Designing a nanobody against osmotically inducible protein C

The target is osmotically inducible protein C from Mycobacteriaceae.

Target sequence: MTELWVERTGVRRYTGRSTRGAEVLIGSEDVEGVFTPGELMKIALAACSGMSSDQPLRRRLGDDYAATIRVSGAADREQERYPLLEEKLEVDLSGLSEQDRERLLIVVERATDQVCTVGRTLKSGTDVRFGVDERS

Starting nanobody, numbered sequentially along the chain: EVQLVESGGGLVQPGGSLRLSCAASGFTISTYWMAWFRQAPGKEREFVAESLLGGPVNYGASVVGRFTMSRDDSKNTVYLQMNSLRAEDTAVYYCAAVNPDLELPYEEYWGQGTLVTVSS

A model of the two together, with the target as the first chain:
């Protein structure tokens, strides 16, 4: 089972790690070369959407298709949350007939709704529990 | 052992019908995206139909209105009802399965195919 943690590496600086050897640099918005926690949440959503729609896209466009997902959303400072996140899939569909394009777009949306656990979690909300283990 | 086994292919006259079956073993199709593809001699494999885990079946433009895909989860089997068959439907028809859950290892299975010949 993969374990996940973040280690503090400086003032508002953390490094995320996994038992599979993955790393991500996390920090404040003024720090170069790192993601903020909010940026990582948006990146996770975009990647999840991309991975969720990959099979339908590959089946119609081939294994070497190119795609980019743009993701955005401003924080609401009064509520301290992101009330709206928007994603836009950029992919070249010009090689498909209009009917196949229309059908593919429907399938992509449905596939993402079925499979993207990050998206489903954000849409429904989730319980979050925080505890402190005081080390001696 | 995981297997997908297509059956029901054969020789049929233009305008006729056939029903293909794809029986799965070694996994339960109820959590898999199921699909049909076909490959005519000398051509690339062509998408025919796809069943996600809910919603309408998605069809390729060349078969929409003539073919109907369905599932029977109790028999662990998918079907392709092919009506109004034409010579250009002649192909080997393949069943495929994909585990769509991103929290599980990627799994993609293919059957060996069943031949459909539409000829006078």
């Amino acid at each position: 089972m993969t374990e996940l943690w973040v280690e503090r590496t400086g003032v508002r600086r953390y490094t995320g790690r996994s038992t599979r050897g993955a790393e991500v640099l996390i920090g404040s918005e003024d720090v170069e070369g790192v993601f903020t926690p909010g940026e990582l949440m948006k990146i996770a959503l975009a990647a999840c959407s991309g991975m969720s729609s990959d099979q339908p896209l590959r089946r119609r466009l081939g294994d070497d298709y190119a795609a980019t997902i743009r993701v955005s959303g401003a924080a609401d400072r009064e509520q301290e949350r992101y009330p709206l996140l928007e994603e836009k899939l950029e992919v070249d569909l010009s090689g498909l007939s209009e009917q196949d394009r229309e059908r593919l777009l429907i399938v992509v949306e449905r596939a993402t709704d079925q499979v993207c656990t990050v998206g489903r979690t954000l849409k429904s909300g989730t319980d979050v529990r925080f505890g402190v283990d005081e080390r001696s | 052992e995981v297997q997908l086994v297509e059956s029901g292919g054969g020789l049929v006259q233009p305008g006729g019908s056939l029903r293909l079956s794809c029986a799965a073993s070694g996994f339960t199709i109820s959590t898999y995206w199921m699909a049909w593809f076909r490959q005519a001699p000398g051509k690339e494999r062509e998408f025919v139909a796809e069943s996600l885990l809910g919603g309408p079946v998605n069809y390729g433009a060349s078969v929409v209105g003539r073919f109907t895909m369905s599932r029977d989860d109790s028999k662990n089997t998918v079907y392709l009802q092919m009506n109004s068959l034409r010579a250009e439907d002649t192909a080997v028809y393949y069943c495929a399965a994909v585990n769509p859950d991103l929290e599980l290892p990627y799994e993609e299975y293919w059957g060996q195919g069943t031949l459909v010949t539409v000829s006078s």

All structures and binding outcomes here come from computed predictions, not from measurements.

The first mutant puts leucine in place of the binder's Pro56, in CDR2, where the starting design has no reliably placed contacts. Does it at least match that design? Yes, it is predicted to bind far better, and becomes the working design. Leu56 rests against the target's Ile106, Val107 and Arg110, and probably anchors the loop on this helix by covering nonpolar surface.

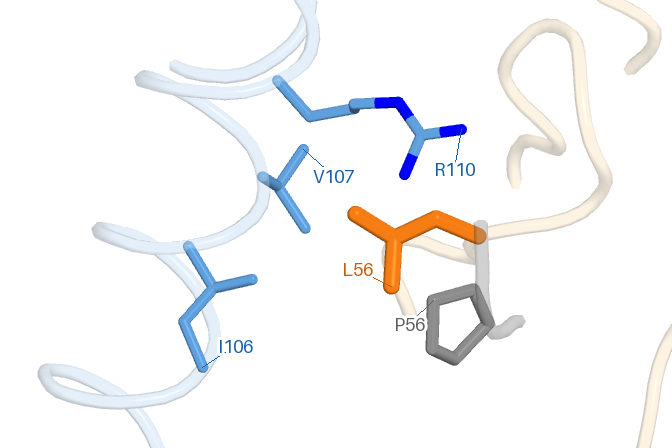
Leucine (new, orange) in place of binder Pro56 (old, gray), with target Ile106, Val107 and Arg110 (blue). Here and below, any dashes link polar atoms that lie close in one sampled model; the text counts only contacts that most of the models share.

The binder's neighboring Val57 only grazes target Val107. Would threonine in its place bind better or worse? Worse, in the prediction. Threonine grazes the same residue, but binder Trp33, Glu50 and Leu52 lose contacts elsewhere, for no evident local reason.

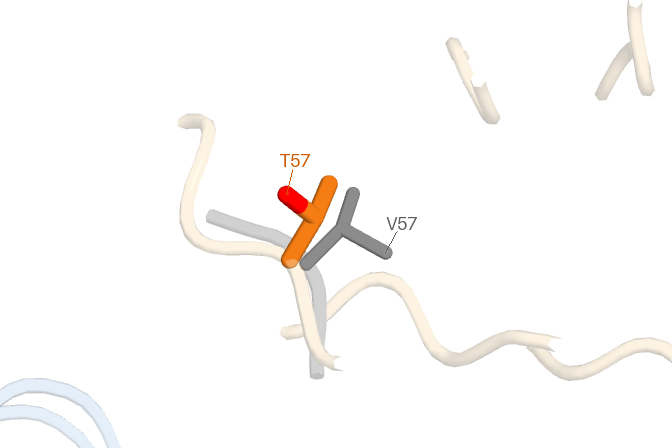
Threonine in place of binder Val57.

In CDR2, Leu52 lies against target Val107, Arg110 and Ala111, while Asn58 touches target Arg60 and Val107 and hydrogen-bonds to the backbone of target Pro56. With histidine in place of Leu52 and leucine in place of Asn58, do we lose affinity? Yes, predicted affinity falls sharply. The nanobody can no longer be placed with confidence, and either change could be responsible.

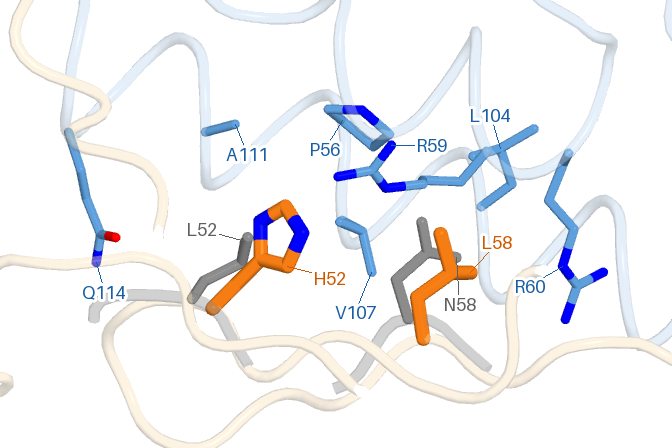
Histidine and leucine in place of binder Leu52 and Asn58, near target Pro56, Arg60, Val107 and Ala111.

Another CDR2 mutant has isoleucine in place of Leu53, which touches target Gln114, and aspartate in place of Asn58, beside target Arg60. Is it as good as the working design? Yes, it is predicted to surpass it, and both changes stay. Ile53 keeps a backbone hydrogen bond to target Gln114, while Asp58 forms a salt bridge with target Arg60 and touches Arg103 and Val107. Binder Phe47 and Glu50 also gain contacts with target arginines. Charge pairing is a plausible reason, though neither change is tested alone.

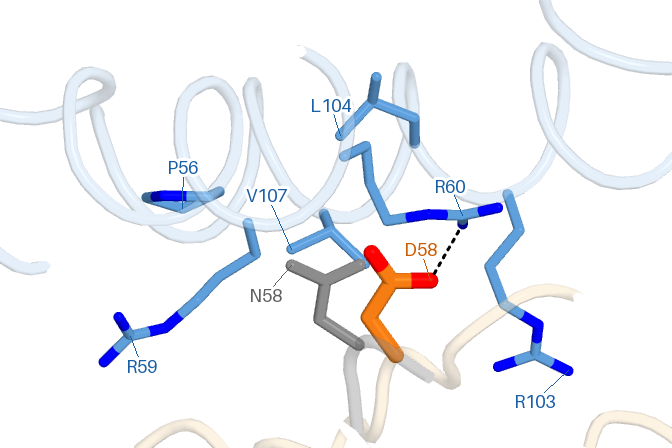
Aspartate in place of binder Asn58, near target Arg60, Arg103 and Val107.

Binder Leu56 covers target Ile106, Val107 and Arg110. Would glycine in its place help or hurt? Modelled binding is far worse. Glycine only brushes Arg110, and binder Val57 loses a backbone hydrogen bond to target Arg103. Without a side chain, the loop probably loses its hydrophobic hold.

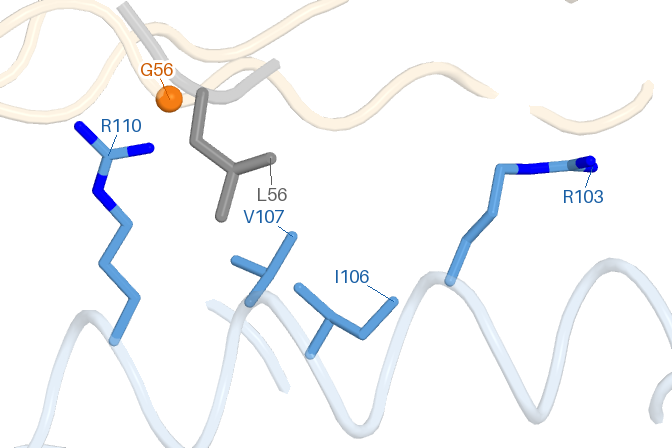
Glycine in place of binder Leu56, with target Arg103, Ile106, Val107 and Arg110.

In CDR3, Leu102 sits against target Met51 and Val115. Does aspartate in its place cost affinity? Yes, computed affinity falls. Aspartate keeps the Val115 contact and hydrogen-bonds to target Thr117, but leaves Met51. The new bonds probably cannot repay the cost of putting a charge on a nonpolar patch.

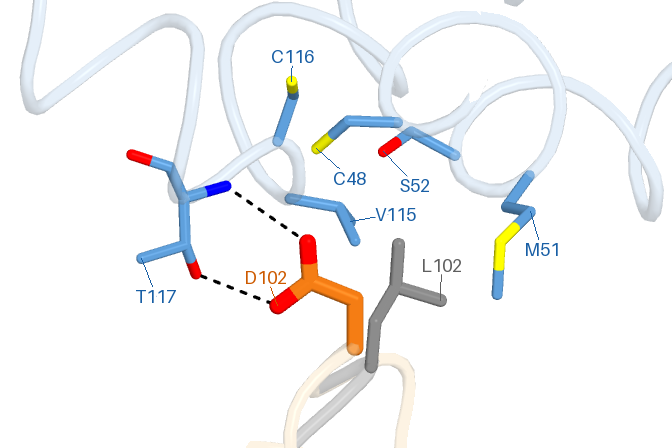
Aspartate in place of binder Leu102, near target Met51, Val115 and Thr117.

Binder Leu52 spans target Val107, Arg110 and Ala111. Can valine in its place keep up with the working design? No, it is predicted to fall far short. Valine scarcely reaches Val107, and binder Trp33 loses its hydrogen bond to target Gln114. Being hydrophobic seems insufficient here without leucine's length.

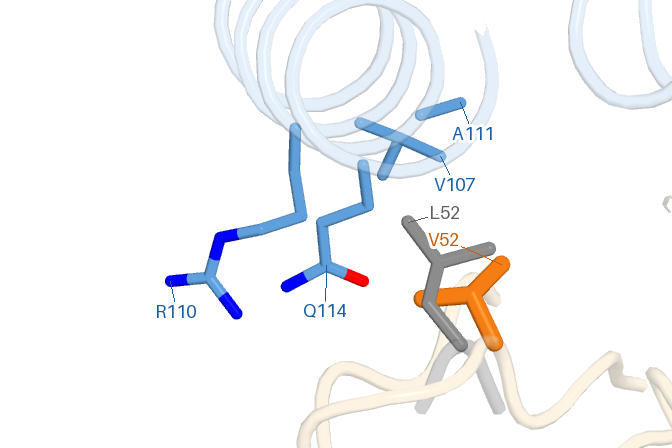
Valine in place of binder Leu52, with target Val107, Arg110, Ala111 and Gln114.

Tyr106 in CDR3 hydrogen-bonds to target Gln55. Would arginine in its place bind better or worse? Neither: the prediction is about the same, and tyrosine stays. Arginine preserves the bond but brings positive charge near target Arg58 and Arg59, apparently at little net cost.

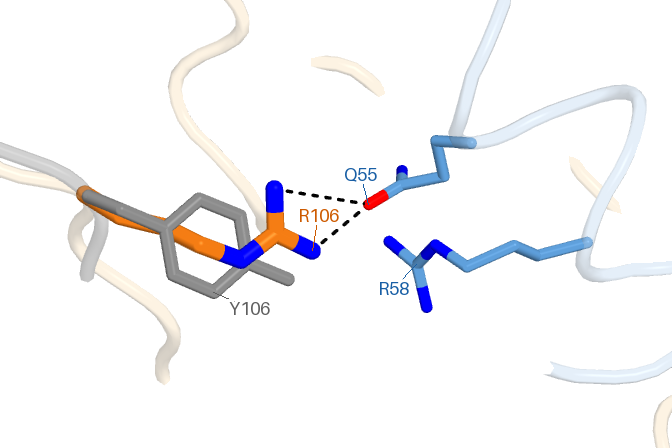
Arginine in place of binder Tyr106, with target Gln55 and Arg58.

With glutamine in place of binder Leu102, which touches target Met51 and Val115, do we lose affinity? Yes, it is expected to drop. Glutamine meets target Cys48, Met51 and Ser52, hydrogen-bonding to the serine, but gives up Val115. Like aspartate, it keeps only part of leucine's footing, suggesting that covering both nonpolar residues matters.

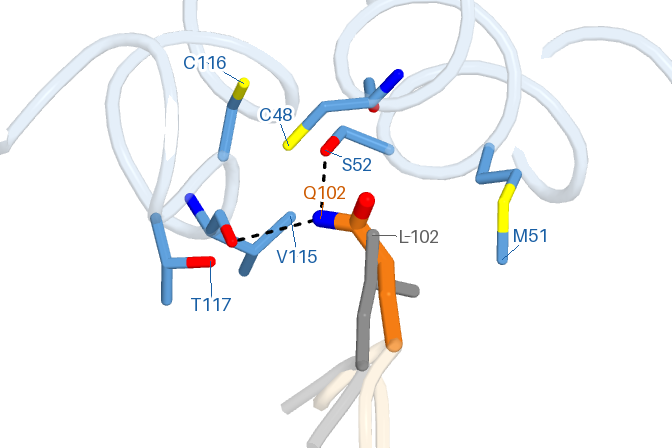
Glutamine in place of binder Leu102, near target Cys48, Met51, Ser52 and Val115.

Val98 in CDR3 makes only glancing contact with target Gln55. Does threonine in its place measure up to the working design? Yes, it is predicted to bind better and is carried forward. Threonine settles against Gln55 and hydrogen-bonds to it, while binder Tyr106 loses its own bond there. The likely benefit is a hydroxyl supplied with little change in shape.

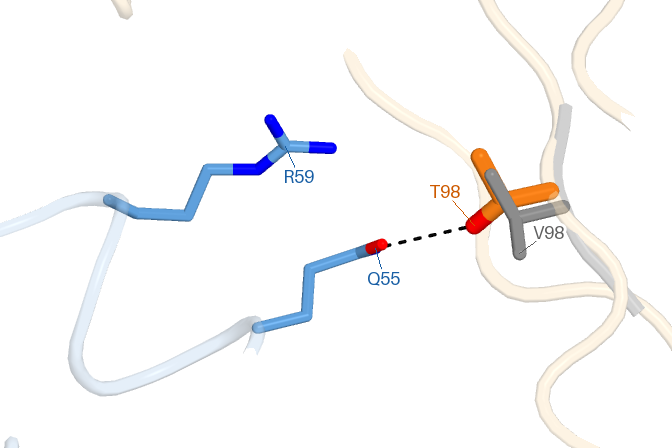
Threonine in place of binder Val98, with target Gln55 and Arg59.

Trp33 in CDR1 contacts target Gln55, Pro56, Ala111 and Val115, and hydrogen-bonds to Gln114. Would histidine in its place strengthen or weaken binding? Predicted binding weakens greatly. Histidine merely skims Gln55 and Val115, and binder Phe47, Glu50 and Leu52 lose contacts too. The smaller ring probably cannot bridge the two target helices.

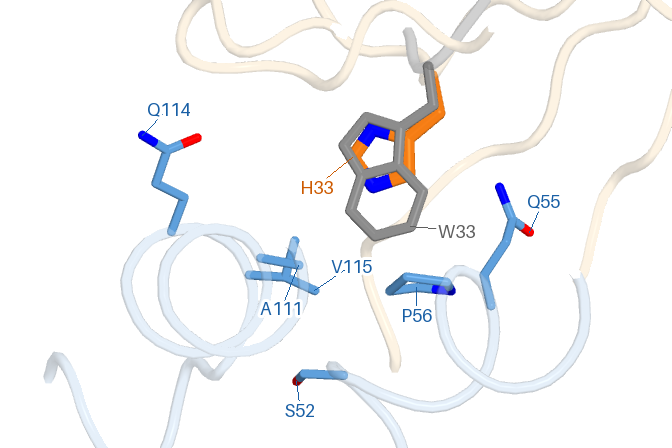
Histidine in place of binder Trp33, near target Gln55, Pro56, Ala111, Gln114 and Val115.

Does affinity suffer with serine in place of binder Leu52, which lies on target Val107, Arg110 and Ala111? Yes, the modelled loss is large. Serine hardly meets target Arg110 and Gln114, and binder Trp33 again loses its hydrogen bond. As with valine, a short side chain seems to leave the space unfilled.

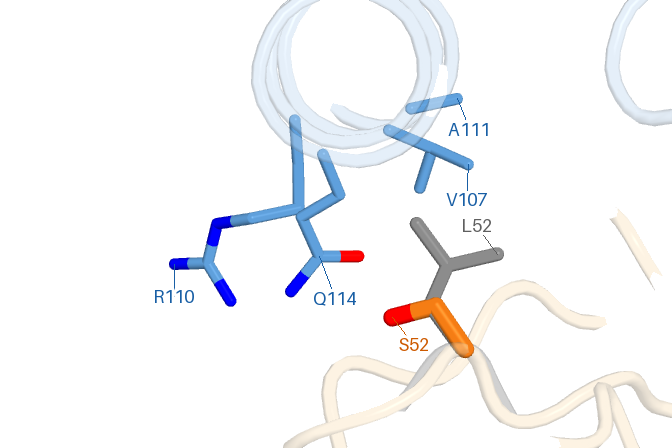
Serine in place of binder Leu52, with target Val107, Arg110, Ala111 and Gln114.

Binder Leu56 rests on target Ile106, Val107 and Arg110. Is methionine in its place at least as good? Yes, it roughly matches the working design in the prediction, though leucine is retained. Methionine touches the same residues, so another long hydrophobic side chain appears to serve.

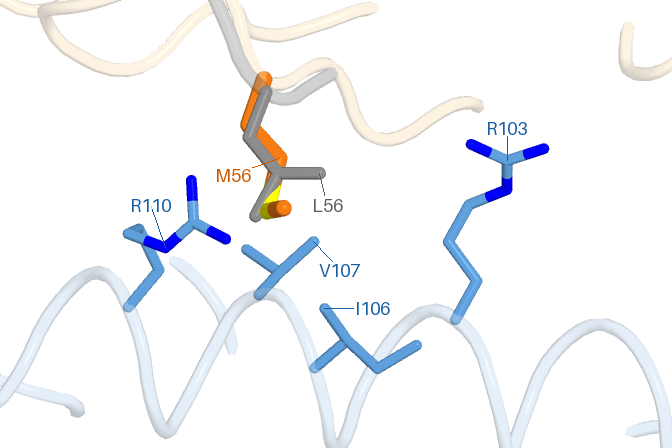
Methionine in place of binder Leu56, with target Arg103, Ile106, Val107 and Arg110.

Tyr59 in CDR2 hydrogen-bonds through its backbone to target Arg60. Would glutamate in its place do better or worse? Neither: computed binding is about level, and tyrosine remains. The backbone bond persists and no salt bridge appears, which may be why the charge adds nothing.

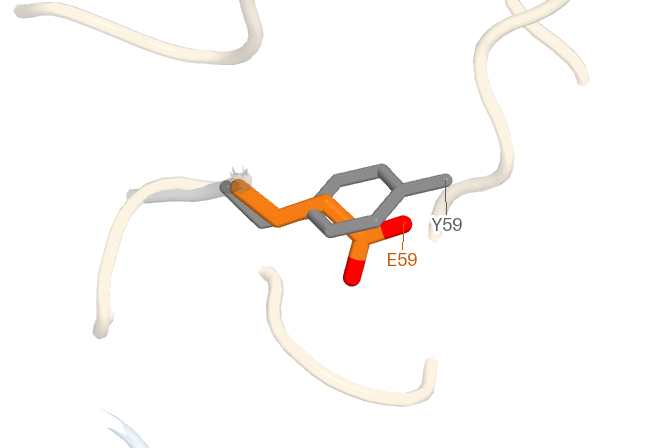
Glutamate in place of binder Tyr59.

With phenylalanine in place of the same Tyr59, whose backbone holds target Arg60, do we lose affinity? No, predicted affinity is kept, and the working design is unchanged. The bond survives again, suggesting that this side chain matters little.

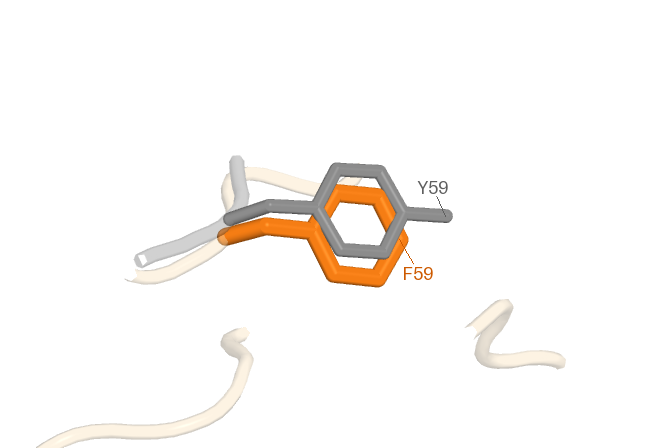
Phenylalanine in place of binder Tyr59.

Binder Tyr106 now only brushes target Gln55. Does phenylalanine in its place meet the working design's standard? Yes, it is expected to bind about equally, and tyrosine stays. The contact remains faint, so the hydroxyl seems dispensable.

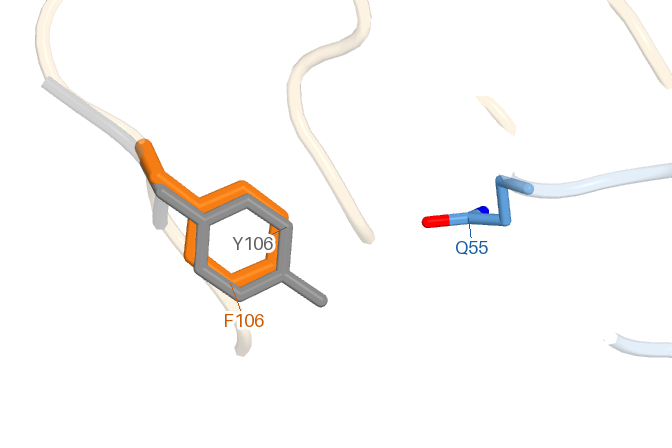
Phenylalanine in place of binder Tyr106, with target Gln55.

The best design overall has isoleucine in place of Leu53, leucine in place of Pro56, aspartate in place of Asn58 and threonine in place of Val98. It is predicted to bind far better than the start, with a confidently modelled interface.

Final sequence: EVQLVESGGGLVQPGGSLRLSCAASGFTISTYWMAWFRQAPGKEREFVAESLIGGLVDYGASVVGRFTMSRDDSKNTVYLQMNSLRAEDTAVYYCAATNPDLELPYEEYWGQGTLVTVSS

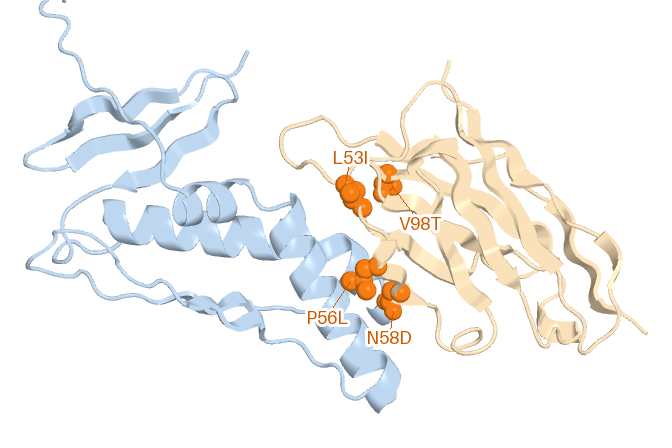
The final complex, with the target pale blue, the binder pale orange and the changed side chains as orange spheres.

What does this target want from a binder? The predictions favor large nonpolar side chains along its helices: binder Trp33 reaching from target Gln55 to Val115, leucine at binder position 52 and leucine or methionine at 56 around target Val107 and Arg110, and binder Leu102 across target Met51 and Val115.

Around that core, they favor polar partners: binder Thr98 for target Gln55 and, less certainly, binder Asp58 for target Arg60. The model also pairs binder Glu50 with target Arg59, which framework Phe37 and Phe47 touch as well, though these positions are untested. Binder positions 59 and 106 tolerate the changes tried. The predictions argue against smaller side chains at binder positions 33, 52 and 56, polar ones at 102, and threonine at 57.